# A nanobody against an OmpR/PhoB-type domain

The nanobody covered two helical stretches and their connecting loop on an OmpR/PhoB-type domain-containing protein from Mesorhizobium. The helices presented charged and nonpolar side chains, while the loop, rich in glycine, proline and aspartate, exposed its backbone.

Target sequence: MTCPCCNQPVTAPMLADLIGDRSIGGLDAAVLSAVWRGKGMAVATERLFDAMYADDPDGGPSPTRMYKYLRRSVTRLEGLLDGTGWAVVAAGRRHSGYRLTMHRQEIDLAHNG

Starting nanobody: EVQLVESGGGLVQPGGSLRLSCAASGFTFSDYWMSWVRQAPGKGLEWIGRIMLAGKARYNPSLKSLVTISRDNSKNTLYLQMNSLRAEDTATYYCARWNFAIYSFDYWGQGTTVTVSS

All structures and effects on binding were computed rather than measured. Residues are numbered sequentially along each chain, not by an antibody scheme, and edited residues always belong to the binder.

## The salt bridge and the helical face

Trial 1 combined D31T and A57T. D31, in CDR1, formed a salt bridge with target R47, while A57, in CDR2, only grazed target D58 and G59. Predicted affinity decreased. The variant could not be placed reliably on the target, but losing the charge pair was a plausible cause.

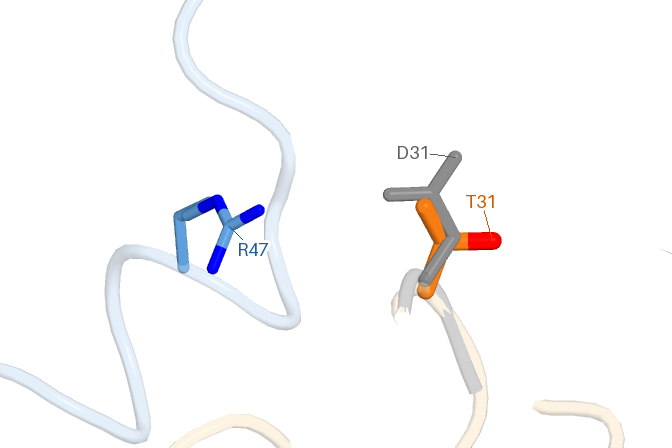
D31T beside target R47, with the old side chain in gray, the new one in orange and the target in blue. Here and below, any dashes link polar atoms that lie close in one sampled model; only those that persist from model to model count as bonds in the text.

Trial 2 paired D31S, at the same salt bridge, with Y103S in CDR3. Y103 lay against target P63 and T64 and hydrogen-bonded to the latter. The pair came out behind the start in the prediction. Its binding geometry was uncertain, though serine could presumably replace neither the charge nor the ring.

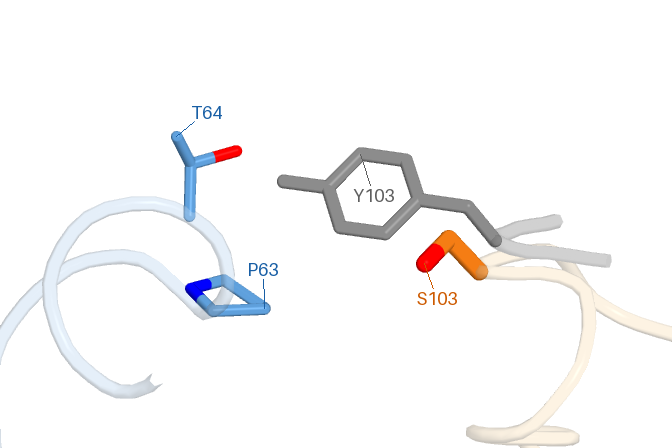
Y103S with target P63 and T64.

Trial 3 introduced L53N and F100G. L53 rested on target E46, R47 and D50, and F100 on target E46, F49, P63 and Y67. The predicted effect was negative, and no dependable complex emerged. Both edits removed nonpolar surface, which probably left the helices less well covered.

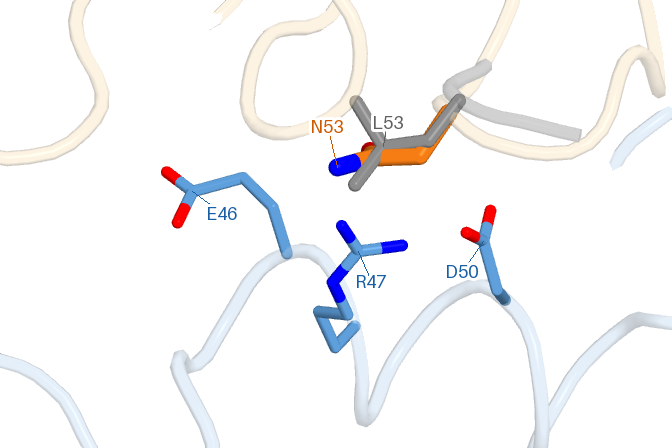
L53N with target E46, R47 and D50.

In trial 4, W98R and F100K replaced two CDR3 rings that both touched target P63. The variant was expected to be a weaker binder than the start. Its contacts could not be assigned, but burying charges against a largely nonpolar patch would likely be costly.

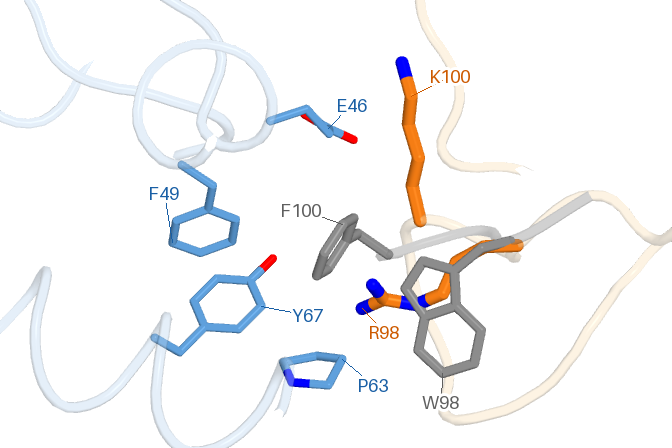
F100K and W98R, overlaid on the earlier pose, with target E46, F49, P63 and Y67.

## The target loop and its flanks

Trial 5 joined D31W, at the salt bridge, to R58T. R58 lay along target G59 and hydrogen-bonded to the backbone of target D58 and G60. The combination was predicted to be deleterious, with no clear binding mode. Tryptophan lacked the negative charge, and threonine may have been too short to reach the loop.

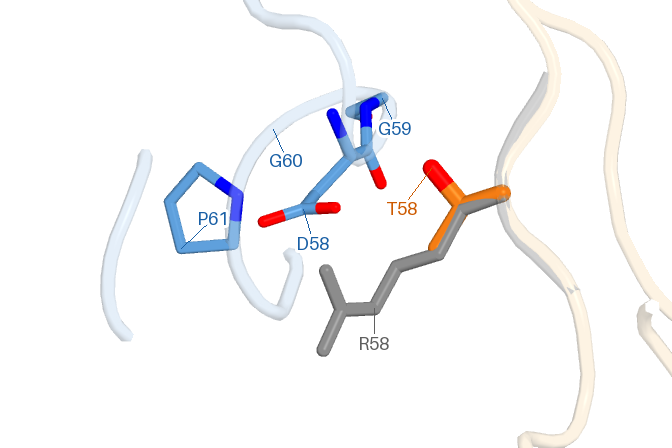
R58T, overlaid on the earlier pose, with target D58, G59, G60 and P61.

Trial 6 made R50G and L53F. R50 donated hydrogen bonds to the backbone of target G59 and P61, while L53 sat against the target helix bearing R47. Predicted affinity fell, and placement was unreliable. The missing arginine, crowding by the new ring, or both could have been responsible.

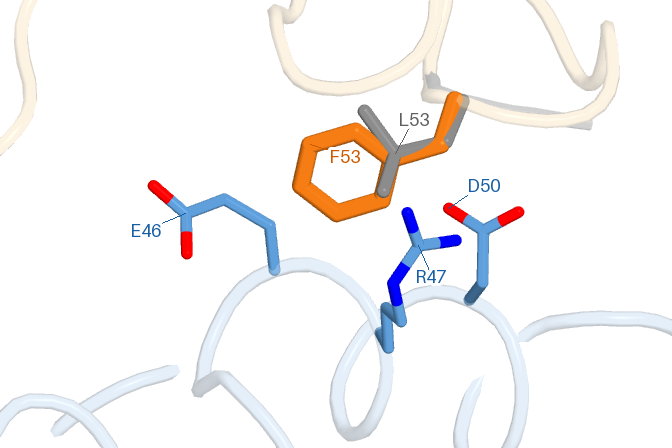
L53F, overlaid on the earlier pose, with target E46, R47 and D50.

Trial 7 tested R50K and F100L, changing the arginine on the target loop and the ring that spanned both helices. This variant came out behind in the prediction and yielded no trustworthy structure. Since charge and nonpolar character were preserved, side-chain shape may have mattered at one or both sites.

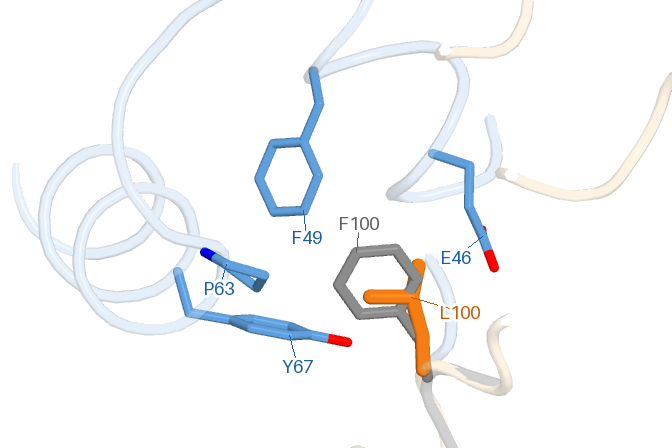
F100L, overlaid on the earlier pose, with target E46, F49, P63 and Y67.

Trial 8 combined M52L and W98F. M52 contacted target F49, D50 and M66, and W98 contacted target P63. The predicted effect was negative, so the start remained the best design so far. Without a reliable model of the complex, the loss could not be traced to either edit.

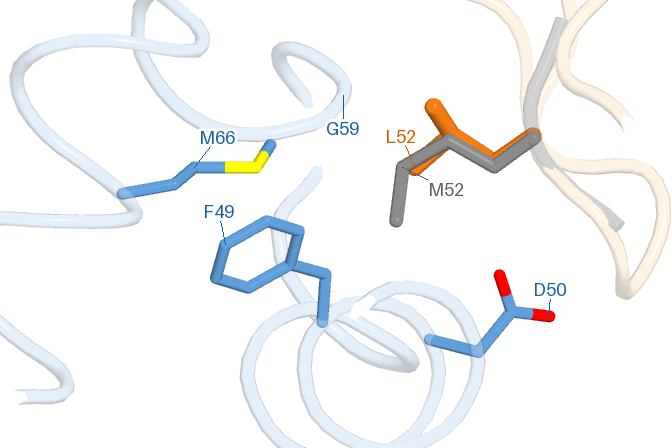
M52L, overlaid on the earlier pose, with target F49, D50, G59 and M66.

Trial 9 introduced W33Y and R58K. W33 lay against target F49, P63 and M66, while R58 held the backbone of the target loop. Predicted affinity increased, and both edits were carried forward. Y33 still touched target M66 and added a hydrogen bond to target D50, while K58 kept the arginine's loop contacts. Nearby, binder M52 lost touch with target F49 and M66, and binder F100 reached M66. A hydroxyl suits an aspartate partner and may explain the gain, although neither edit was tested alone.

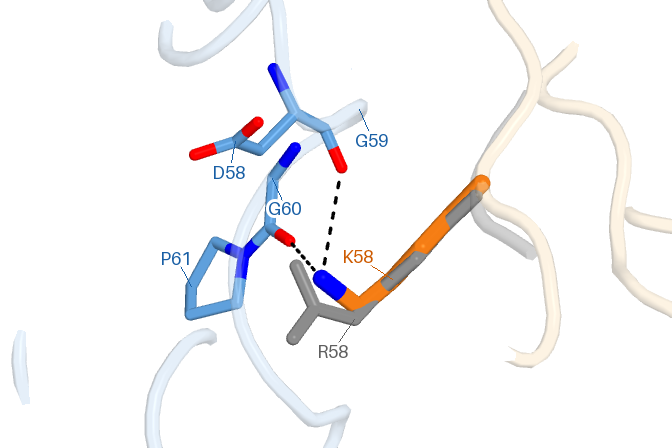
R58K with target D58, G59, G60 and P61.

## The patch around target P63

Trial 10 added W98F and Y103L to that design, in which W98 touched target P63 and Y103 touched target P63, T64 and Y67. The variant came out far ahead in the prediction and became the best design so far. F98 kept the proline contact, and L103 met target P63 and Y67 but no longer T64. Smaller nonpolar side chains may have fitted more comfortably around the proline. W98F had also appeared in trial 8, with a different partner and background, so its own contribution remained unclear.

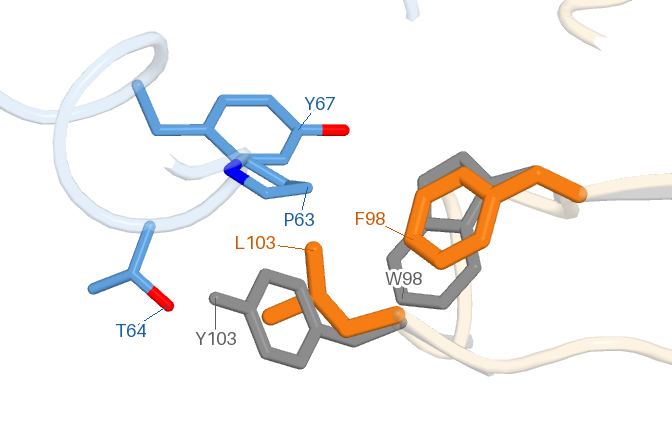
Y103L and W98F with target P63, T64 and Y67.

## Across both helices and the loop

Trial 11 made D31Q and A57Y. D31 still paired with target R47, and A57 only brushed target G59. Predicted affinity decreased sharply. Q31 made only glancing contact with target E46 and R47, and Y57 remained peripheral. The lost salt bridge seemed the likeliest cause, apparently outweighing a new hydrogen bond from binder R50 to the backbone of target G60.

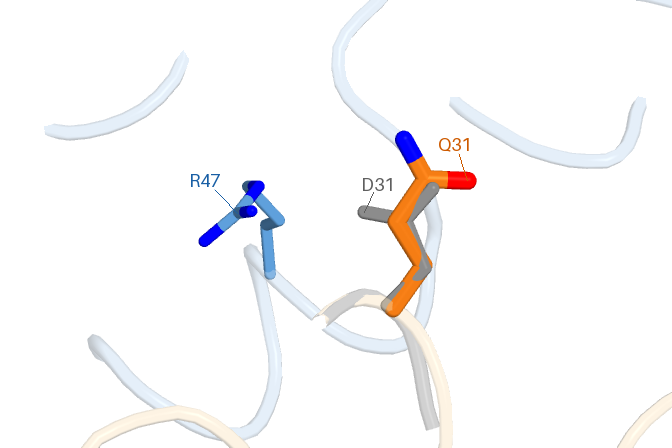
D31Q beside target R47.

Trial 12 paired Y33S with R50M. Y33 hydrogen-bonded to both the side chain and backbone of target D50 and touched target M66, while R50 bonded to the backbone of target G59 and P61. The edits were predicted to be strongly deleterious, and the binding geometry was unresolved. Serine probably lacked tyrosine's reach, and methionine could not donate arginine's hydrogen bonds.

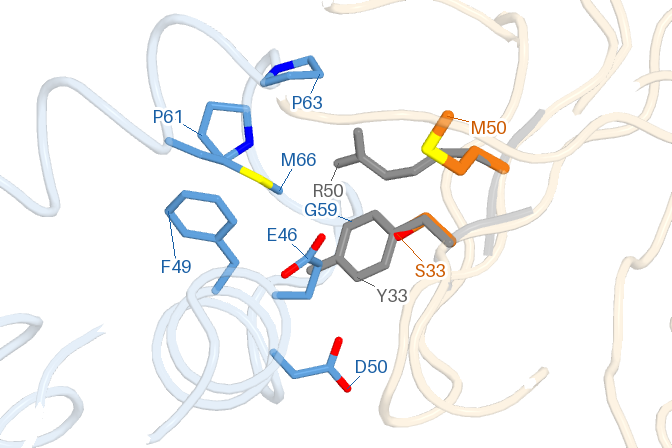
R50M and Y33S, overlaid on the earlier pose, with target residues including D50, G59, P61 and M66.

In trial 13, L53N and F98M replaced the leucine on target E46, R47 and D50 and the ring on target P63. The variant was expected to be a much weaker binder than the best design so far and could not be positioned with confidence. As in trial 3, asparagine may have been a poor substitute for leucine's nonpolar surface, but both trials included a second edit.

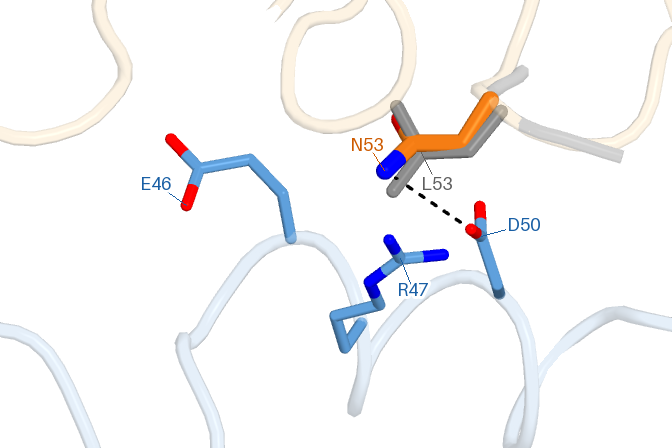
L53N near target E46, R47 and D50.

Trial 14 combined R50Y and F100L. R50 held the target loop, and F100 now contacted target E46, F49, P63, M66 and Y67. The predicted effect was negative. Y50 leaned on target P63 without the loop hydrogen bonds. L100 kept a backbone hydrogen bond to target Y67 but no longer packed against it or M66. Among other shifts, binder Y33 lost target M66 and its bond to the backbone of target D50. Poorer loop anchoring and thinner helix coverage could both have contributed.

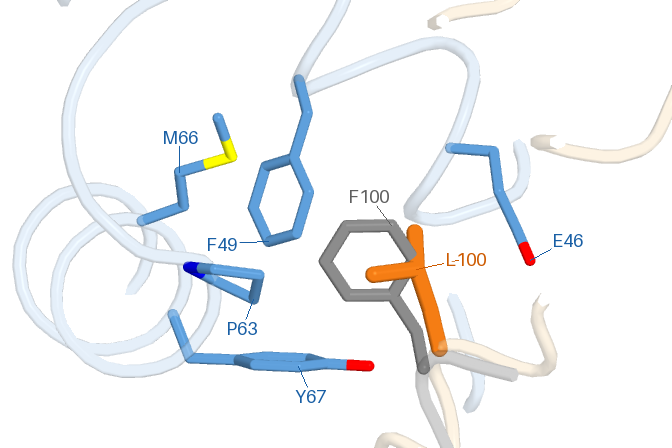
F100L with target E46, F49, P63, M66 and Y67.

Trial 15 tested Y33H and F100Y, changing the tyrosine bonded to target D50 and the ring lying across both helices. The pair was predicted to be roughly neutral and was not kept. H33 hydrogen-bonded to target D50 and the backbone of target E46. Y100 retained the phenylalanine's contacts except target M66, which binder M52 regained along with target F49. Preserving a hydrogen-bonding ring at 33 and an aromatic ring at 100 probably explained the tolerance.

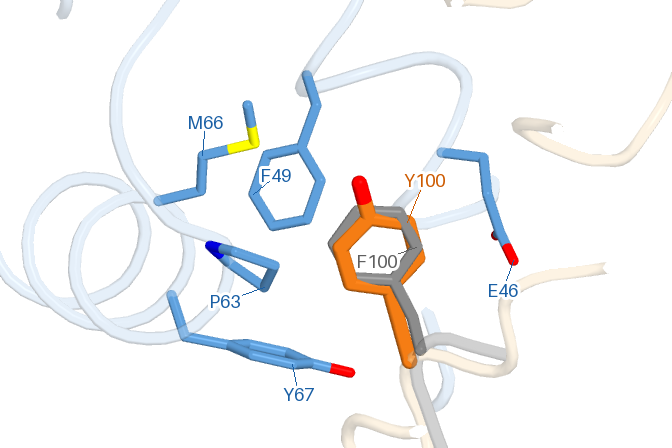
F100Y with target E46, F49, P63, M66 and Y67.

Trial 16 introduced D31Y and M52Y. D31 paired with target R47, and M52 lay against target D50 and Y53. The variant came out far behind in the prediction, with no dependable placement. Loss of the negative charge was again a likely factor, and a rigid ring at 52 may have crowded the helix.

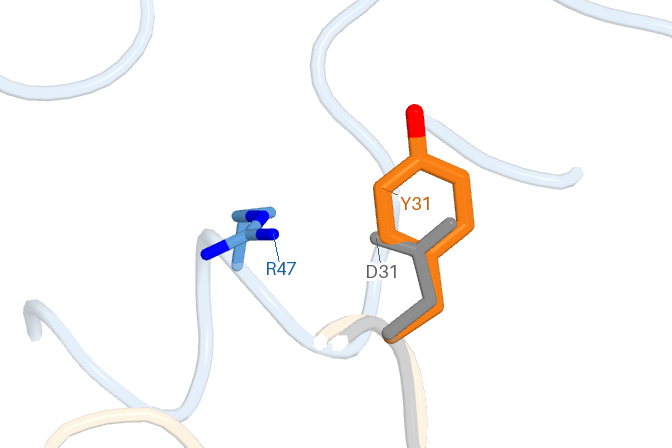
D31Y, overlaid on the earlier pose, beside target R47.

## The whole interface

The best design overall came from trial 10 and carried W33Y, R58K, W98F and Y103L. It was expected to be a much stronger binder than the start, and its interface was modelled with confidence.

Final nanobody: EVQLVESGGGLVQPGGSLRLSCAASGFTFSDYYMSWVRQAPGKGLEWIGRIMLAGKAKYNPSLKSLVTISRDNSKNTLYLQMNSLRAEDTATYYCARFNFAILSFDYWGQGTTVTVSS

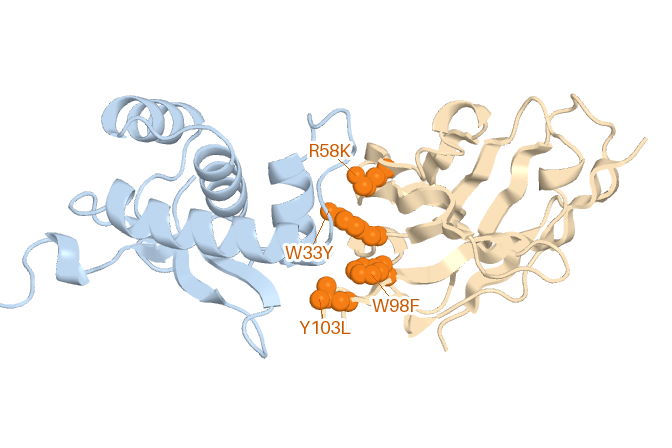
The final complex, with the target in pale blue, the binder in pale orange and the side chains changed from the start as orange spheres.

On the target's charged helix, the predictions favored a binder with aspartate at 31 opposite target R47, a hydrogen-bonding ring at 33 opposite target D50, and methionine and leucine at 52 and 53. Along the loop, they favored long hydrogen-bond donors that reached the target backbone, with arginine at binder position 50 and lysine at 58, beside the unedited binder K56. Around target P63, they favored an aromatic ring at binder position 100, together with phenylalanine at 98 and leucine at 103.

The changes to avoid, according to the predictions, were removing the binder's charge at 31, replacing its arginine at 50, putting asparagine at 53, and placing tiny or charged residues in the nonpolar CDR3 cluster. Because every trial changed two residues, each single-position preference remained an inference.